# Exploring an antibody interface with an SMI1/KNR4 family protein

The target is an SMI1/KNR4 family (SUKH-1) protein from Eubacteriales.

Target sequence: MWAKFDFNDPYEGEIIESINNIPIPVEYIDFMKKHNGGEGDTGKSWLLLYPFEELVEINEDYQEYLKDGFIIGSNGGGELFGINGDGKYFIVPDIVEEEYLTVIGNSIENLPEDINRYWSNQ

Starting antibody Fv, with each chain numbered sequentially: VH: QVQLVQSGAEVKKPGSSVKVSCKASGGTLEDYFVGWVRQAPGQGLEWVGSVLVSSGYANYARKFQGRVTITADKSSNIAYMELTSLRFEDTAVYYCARAMGREDSGSSSSRYAALAVWGQGTTVTVSS VL: QSALTQPPSASGSPGQSVTISCTGTYNKHIKYDHVSWYQQHAGKVPKLMIFEDSKRPSGVPDRFSGSKSGNTASLTVSGLQAEDEADYYCSSRVKYTLTLVFGGGTKLTVL

This is the structural model for those sequences.
């Protein structure tokens, strides 16, 4: 699934280990050191994965609405993707309310497939 | 080096359709976005939509949604834009452009948005 | 929808510098990504002059420079020459979307 993804160059900046006091999984940090986000077609959706250096600023907009997670990407069409305090990956509408948050997976490596599975089950 | 050559001018009646082609030579369209941009007489540039040639994934400006289809044939190195239900205000020069590649930029945003190589344009005139 | 605002015209004398602005409509829900600049001479196709706010493609003279601060990008043409007389368009992607927008264009006149 990542084979068709248009990755940015590796992240080479300062490593932060949390956003809004939520730990960033080490596997996510390691992924971003190789590929600093990017975008691509997952098969059933589009995935915009934000550059690591942009996450703090992006999540300032959501800290009031999202207590146990932070946003890492979007599909450009009304949904956001994030990581919760348990290191699980979720989808949520871009008008964020925690009761509409759905956990879809547990690793960045599987994220495109987990997104496709989510849409296949709707 | 890479050149984009578009199909010839078209004169169309209102309510009809037009399909413009964009063929690359001296380089590939595979692994690039191709954008379509139009310019009405005396007006500015307006984005119509884009396609990722390798996958056929296309995205359109909201005002054209439902009337435009942008496709590509990666084996023949040709991209297409078809606009239906033509109106007088669709009279314009239609350009195709290949966005930057990995050789030009390490940013996926630039490889979508920065239109590096332009075709010569195709004049579409909608007239009764 | 999102708009990029440019002055409709700009002018300068040969040898001087001219700066053209490109300002995104401020809205807390709409942010713009990197800015590109295009030059279009009358009757000709557009040419990419600046990408990623300030980078020049190969073959573009260094007297063309770009910058961005907040929601405003700027194209500066220094050492102005007669052949710089053209229309200039900024373009940007609405951040986190697949929407590409052009500014309305600026006609640069060399006096």
């Amino acid at each position: 699934m990542w084979a068709k993804f248009d990755f940015n160059d590796p992240y080479e900046g300062e490593i932060i280990e949390s956003i809004n006091n939520i730990p960033i999984p080490v596997e996510y940090i390691d992924f971003m050191k190789k590929h600093n986000g990017g975008e691509g077609d997952t098969g059933k959706s589009w995935l915009l994965l934000y550059p690591f250096e942009e996450l703090v600023e992006i999540n300032e907009d959501y800290q009031e609405y999202l207590k146990d997670g932070f946003i890492i990407g979007s599909n450009g069409g009304g949904e956001l993707f994030g990581i919760n305090g348990d290191g699980k990956y979720f989808i949520v509408p871009d008008i964020v309310e925690e009761e509409y948050l759905t956990v879809i997976g547990n690793s960045i490596e599987n994220l495109p497939e987990d997104i496709n599975r989510y849409w296949s089950n709707q | 080096q890479v050149q984009l050559v578009q199909s010839g001018a078209e004169v169309k009646k209102p309510g009809s359709s037009v399909k413009v082609s964009c063929k690359a030579s001296g380089g590939t369209l595979e692994d690039y976005f191709v954008g379509w941009v139009r310019q009405a007489p005396g007006q500015g540039l307006e984005w119509v939509g884009s396609v990722l040639v390798s996958s056929g994934y296309a995205n359109y400006a909201r005002k054209f949604q439902g009337r435009v289809t942008i496709t590509a044939d990666k084996s023949s190195n040709i991209a297409y834009m078809e606009l239906t239900s033509l109106r007088f205000e669709d009279t314009a020069v239609y350009y195709c452009a290949r966005a930057m590649g990995r050789e030009d930029s390490g940013s996926s945003s630039s490889r979508y948005a920065a239109l590096a190589v332009w075709g010569q344009g195709t004049t579409v005139t909608v007239s009764s | 929808q999102s708009a990029l605002t440019q002055p409709p015209s700009a002018s300068g004398s040969p040898g001087q510098s001219v700066t053209i602005s490109c300002t995104g409509t401020y809205n807390k829900h709409i942010k713009y990504d990197h800015v590109s600049w295009y030059q279009q001479h009358a009757g000709k196709v557009p040419k990419l002059m600046i990408f990623e706010d300030s980078k020049r493609p190969s073959g573009v003279p260094d007297r063309f420079s770009g910058s961005k601060s907040g929601n405003t990008a700027s194209l500066t043409v220094s050492g102005l020459q007669a052949e710089d007389e053209a229309d200039y368009y900024c373009s940007s992607r609405v951040k986190y979307t697949l929407t590409l927008v052009f500014g309305g264009g600026t006609k640069l006149t060399v006096l």

All structures and binding outcomes here are computed, and none has been tested by experiment.

## CDR-H2 and the loops around it

The first step introduces H:S55->T and H:Y57->L, which are predicted to lower binding. (H: and L: mark the antibody's heavy and light chains; target residues have no prefix.) In the starting design, H:Y57 rests against W46, while H:S55 has no stable partner. The variant cannot be placed reliably on the target. Losing the aromatic ring beside W46 is a plausible cause, though the substitutions are not tested separately.

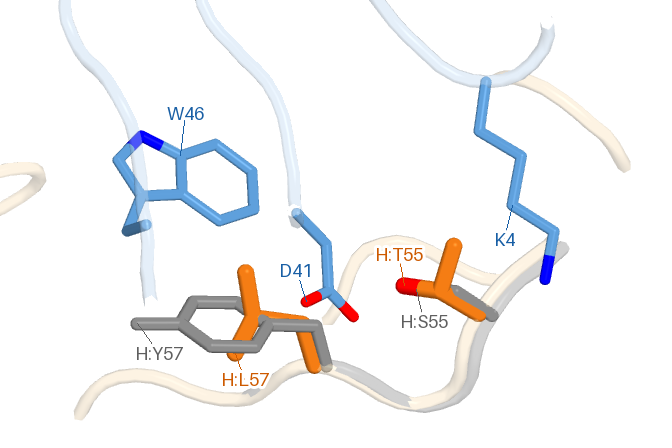
H:Y57->L and H:S55->T overlaid on the earlier complex near K4, D41 and W46, with old side chains gray, new ones orange and target residues blue. Only one of the repeated predictions is pictured each time, with dashes for its possible hydrogen bonds; the discussion ignores those that don't recur across predictions.

With H:R102->Y and L:K95->R, affinity is estimated to be higher than that of the starting design. In CDR-H3, H:R102 gives up a salt bridge to D6 and a hydrogen bond to the F7 backbone, and the tyrosine lies against K4. In CDR-L3, L:R95 reaches the acidic helix residues E54 and E57, where the lysine had no lasting contact.

The antibody also shifts: CDR-H3 loses hydrogen bonds to N8 and D9, H:D31 pairs with K4, and H:L52 settles against D41 and W46. The gain may come from this whole rearrangement. The variant becomes the running best.

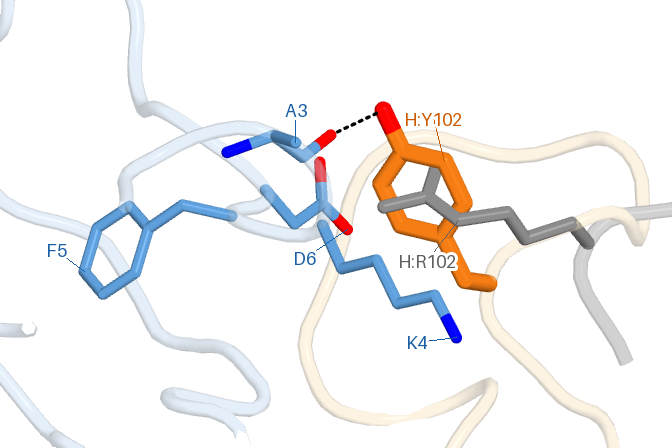
H:R102->Y beside K4 and D6, with the old binder overlaid on the new complex.

The variant carrying H:S55->E, H:Y57->F and L:Y96->F is expected to associate far less readily than the running best. H:S55 had leaned on K44, and both tyrosines had combined ring packing with hydrogen bonds: H:Y57 to N75 and the G77 backbone, L:Y96 to E54. No dependable binding position emerges. Removing both hydroxyls while adding a charge may be too much at once.

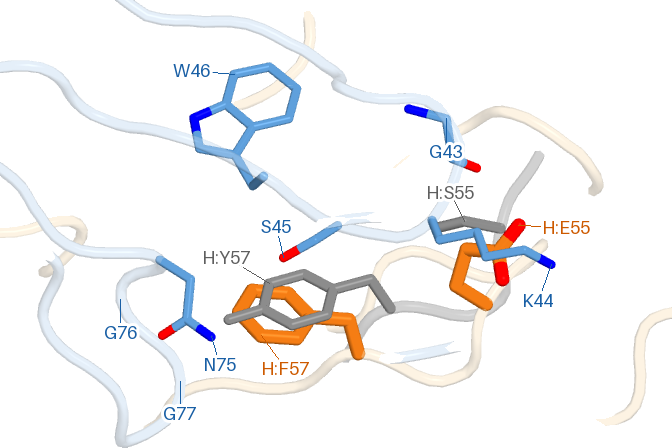
H:Y57->F and H:S55->E near K44, W46, N75 and G77.

The predicted effect of L:Y32->L and L:L98->E is much weaker binding. L:Y32 only grazes E54, but L:L98 nestles against W46 and G76, with a backbone hydrogen bond to the latter. Again the model finds no convincing placement. A carboxylate in the leucine's largely nonpolar niche is the more obvious suspect, since burying a charge is costly.

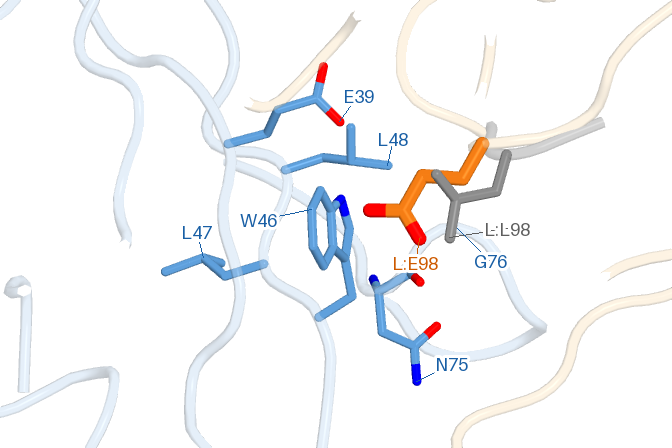
L:L98->E overlaid on the earlier complex near W46, L48 and G76.

## CDR-H3 beside D6 and E39

The modelled interaction suffers with H:S108->R and H:S109->N. The backbone of H:S108 had hydrogen-bonded to D6, and H:S109 had sat against E39. Both replacements merely brush D6, and L:Y96 loses its backbone hydrogen bond to S74. Arginine looks like a natural partner for these acids, yet forms no salt bridge, perhaps because this stretch of loop needs small residues to approach closely.

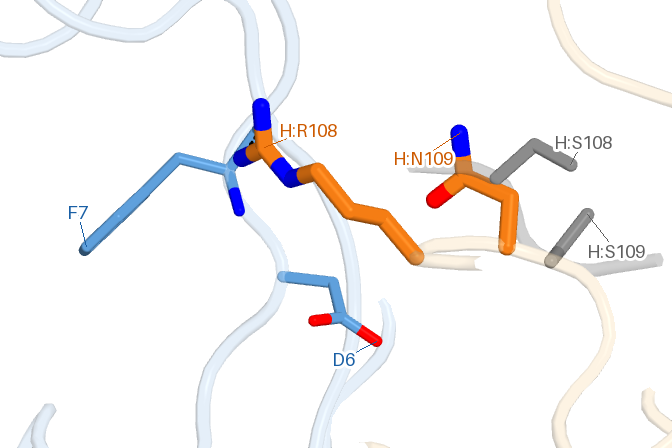
H:S108->R and H:S109->N near D6 and F7, with the old binder overlaid on the new complex.

Should H:Y112->A, H:A113->S and L:I30->E be adopted, the target is predicted to be held more tightly. H:Y112 had covered D6, E39 and W46, whereas alanine only skims W46. The other two positions have no steady contact before or after, so the contacts at these sites do not explain the gain. One possibility is that removing the ring makes room for H:S108, which afterward lies against those same target residues. All three substitutions are carried forward.

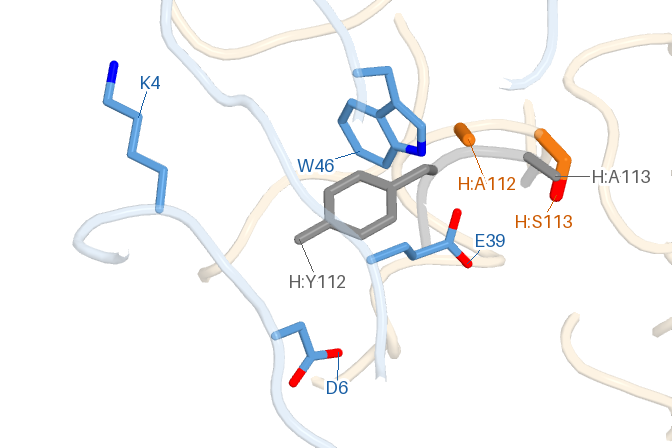
H:Y112->A and H:A113->S near D6, E39 and W46.

## The surface around W46 and N75

Introducing H:F33->M, H:Y57->I and L:T97->M is expected to reduce binding. In CDR-H1, methionine loses the contact H:F33 made with W46. Isoleucine barely reaches the N75 loop, giving up the tyrosine's packing and hydrogen bonds, while position L:97 remains peripheral. New hydrogen bonds from H:N59 to G76 and L:H29 to D61 apparently cannot make up for two lost rings around W46.

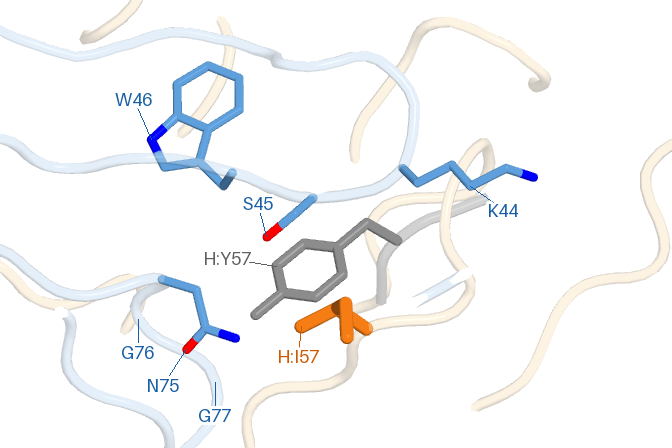
H:Y57->I near S45, W46 and N75.

For H:Y57->W, H:S108->D and L:Y96->L, estimated affinity falls far below that of the running best. The tryptophan reaches G77 and W119 but leaves W46, as does L:L98. H:D108 puts a negative charge next to D6 and loses the serine's hydrogen bond to the E39 backbone. L:L96 keeps the backbone bond to S74 but surrenders the tyrosine's contacts with L48, Y50, E54 and I58. Repulsion and lost packing could both contribute.

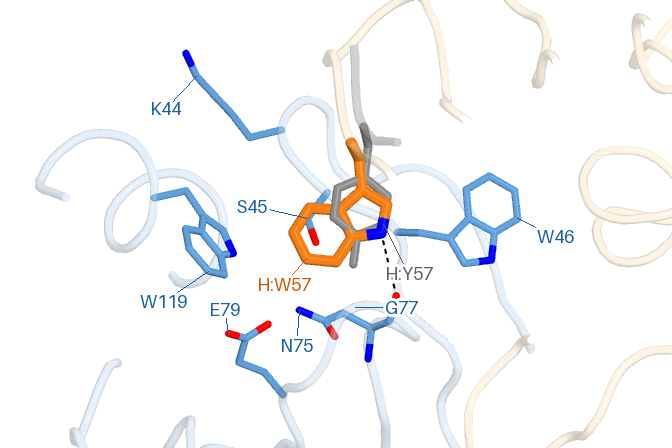
H:Y57->W near W46, N75, G77 and W119.

The variant with H:Y57->F, L:H29->R and L:R95->K is predicted to associate more readily than the running best. H:F57 cannot make the tyrosine's side-chain hydrogen bonds, but keeps a ring against W46 and N75 and also meets G77. Position L:29 stays at the fringe of D61, and the restored L:K95 loses what had become a faint contact with E54. L:Y96 also drops its hydrogen bonds to E54 and S74.

These contacts offer no clear reason for the gain. They do suggest that the hydroxyl at H:57 is dispensable, and that phenylalanine alone may not explain the third step's result. This variant becomes the running best.

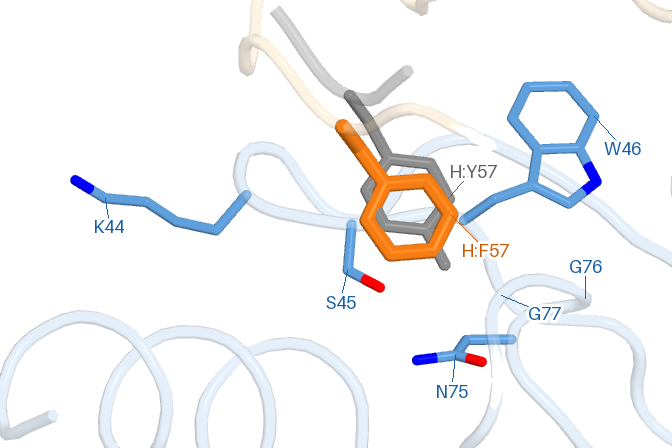
H:Y57->F near W46, N75 and G77.

## K4, the acidic residues and the edges of W46

Binding is expected to get weaker with H:D31->S, H:L52->V and H:S109->R. Serine gives up the salt bridge between H:D31 and K4, although it also removes a like charge near D41. Valine still touches W46. H:R109 forms a salt bridge with D6, but H:S108 loses its hold on D6 and the E39 backbone. Even with new light-chain bonds to E54, the exchange seems a poor one.

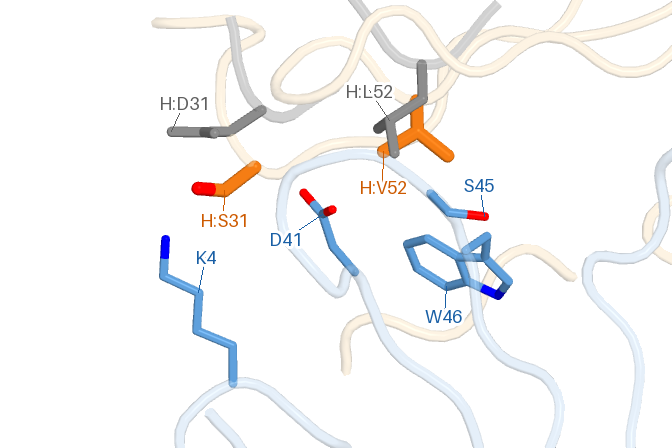
H:L52->V and H:D31->S near K4, D41 and W46.

The predicted interaction also suffers with H:F57->H, H:S109->H and L:R93->N. H:H57 gains a hydrogen bond to the N75 backbone but loses W46, and position H:109 remains marginal to E39. The shorter, neutral L:N93 cannot replace the arginine's salt bridge with E39. Either that loss or the missing W46 contact could account for the decline.

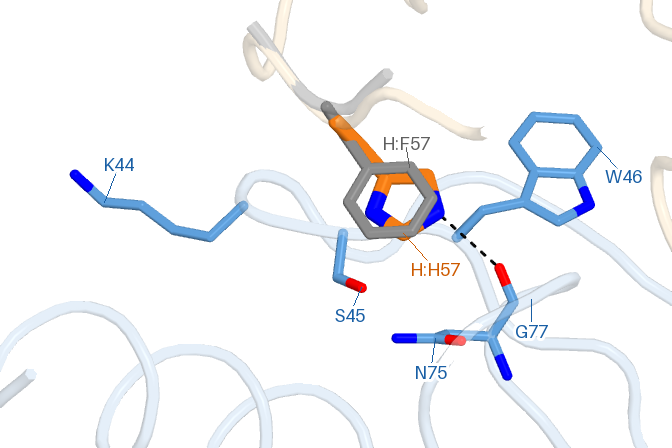
H:F57->H near S45, W46 and N75.

With H:S108->T and L:R29->M in place, the target should be held more weakly, according to the model. Threonine preserves the serine's packing and hydrogen-bonds to D6, but loses the bond to the E39 backbone. H:F57 also slips off W46, and L:M29 lacks the arginine's light touch on D61. Even one extra methyl group may disturb the fit at H:108.

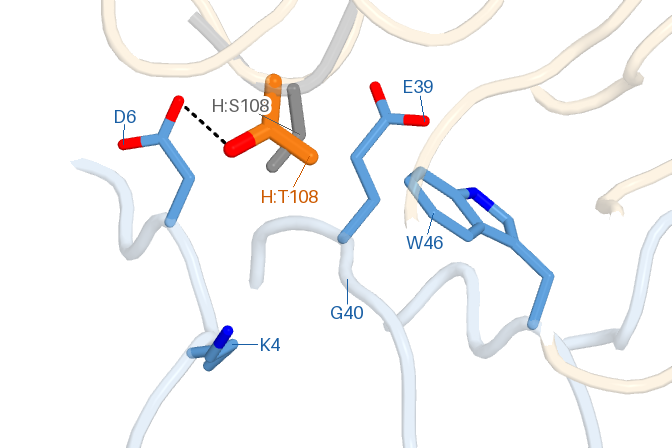
H:S108->T near D6, E39 and W46.

Introducing H:D31->F, H:S108->T and L:L98->I is predicted to lower binding. Phenylalanine forfeits the K4 salt bridge and finds no replacement contact. This time H:T108 retains packing but neither of the serine's hydrogen bonds. L:I98 stays by G76 while trading W46 for L48, and L:Y96 leaves P51. New light-chain bonds to E54 again appear insufficient to offset losses elsewhere.

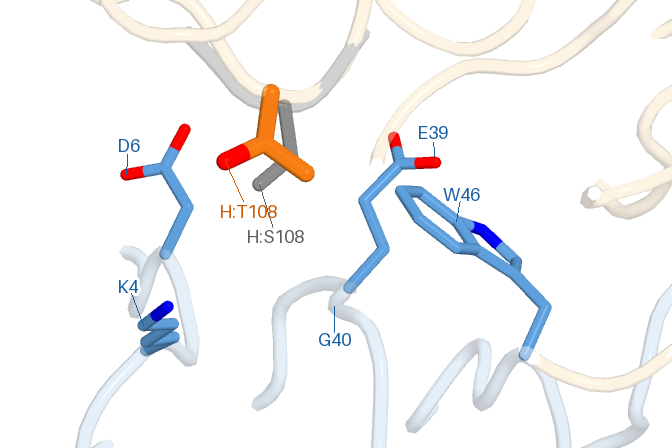
H:S108->T near D6, E39, G40 and W46.

The affinity of the H:F33->E, H:L52->H and L:Y96->H variant is estimated to be below that of the running best. H:E33 loses W46, though H:H52 still touches it. L:H96 makes a backbone hydrogen bond to S74 but abandons the tyrosine's packing against Y50, P51 and E54. The antibody shifts, gaining light-chain contacts with Y50, E57 and D61 while H:S55 leaves K44 and H:S108 leaves D6. Polar replacements seem to serve these packing sites poorly.

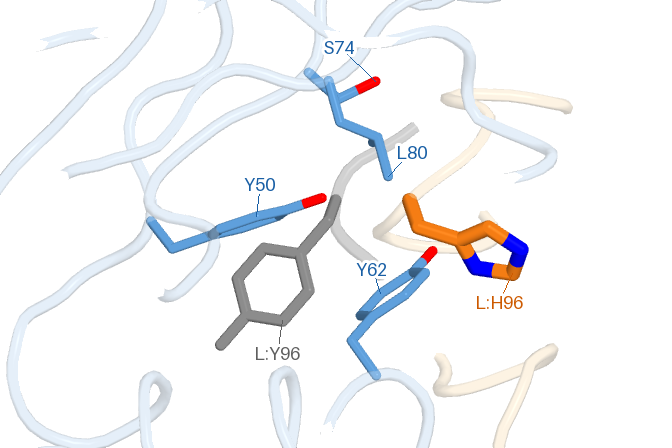
L:Y96->H near Y50 and S74, with the old binder overlaid on the new complex.

The variant with H:L52->E, H:S108->L and L:R29->K is expected to associate far less readily. H:E52 remains against W46 but brings a negative charge close to D41. H:L108 keeps the packing and loses the hydrogen bonds to D6 and E39, while L:K29 remains at the edge of D61. Repulsion and lost hydrogen bonds probably outweigh a new salt bridge from H:R111 to D6.

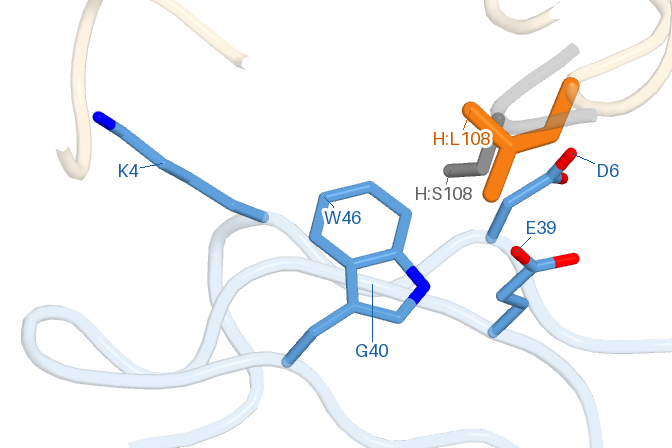
H:S108->L near D6, E39 and W46.

The computed effect of H:S55->E and H:A112->Y is weaker binding. The glutamate lies against G43 and K44, but makes no salt bridge with the lysine and approaches the like-charged D41. The restored H:Y112 finds no stable contact, where alanine had come to rest against W46. Both an unwelcome charge and excess bulk may be involved.

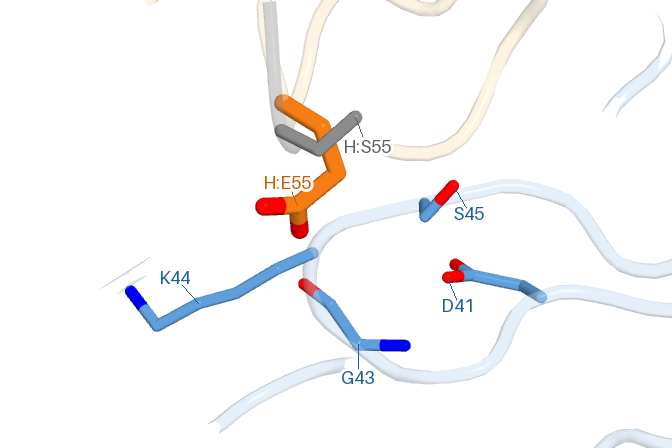
H:S55->E near D41, G43 and K44.

## What this target wants from a binder

The best design comes from the ninth step and is predicted to bind far better than the start, with a confidently modelled interface. It carries H:Y57->F, H:R102->Y, H:Y112->A, H:A113->S, L:H29->R and L:I30->E.

Final sequence: VH: QVQLVQSGAEVKKPGSSVKVSCKASGGTLEDYFVGWVRQAPGQGLEWVGSVLVSSGFANYARKFQGRVTITADKSSNIAYMELTSLRFEDTAVYYCARAMGYEDSGSSSSRASALAVWGQGTTVTVSS VL: QSALTQPPSASGSPGQSVTISCTGTYNKREKYDHVSWYQQHAGKVPKLMIFEDSKRPSGVPDRFSGSKSGNTASLTVSGLQAEDEADYYCSSRVKYTLTLVFGGGTKLTVL

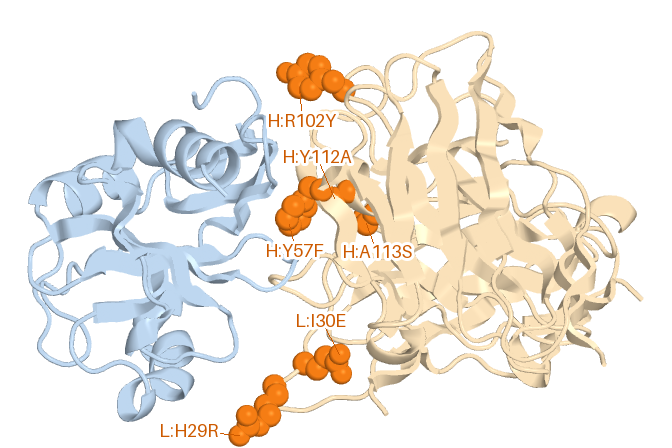
The final complex, with the target pale blue, the binder pale orange and side chains that differ from the start shown as orange spheres.

Every step changes several residues, so preferences at single positions remain inferences. The predictions favor a nonpolar collar around W46: aromatic rings at H:33 and H:57, leucines at H:52 and L:98, and a small alanine at H:112. At H:57, phenylalanine or tyrosine can span W46 and the N75 loop. Variants with aliphatic residues, histidine or tryptophan there all fare worse.

Around that core, the predictions favor serine at H:108, close to D6 and E39, and tyrosine at L:96, against Y50, P51 and E54. The salt bridges worth keeping join H:D31 to K4 and L:R93 to E39, while H:S54 hydrogen-bonds to D41 and H:S55 rests on K44.

The predictions argue against adding acids near D41 or D6, placing charges in the W46 collar, enlarging H:108 or H:109, and chasing new peripheral bonds at the expense of the central packing.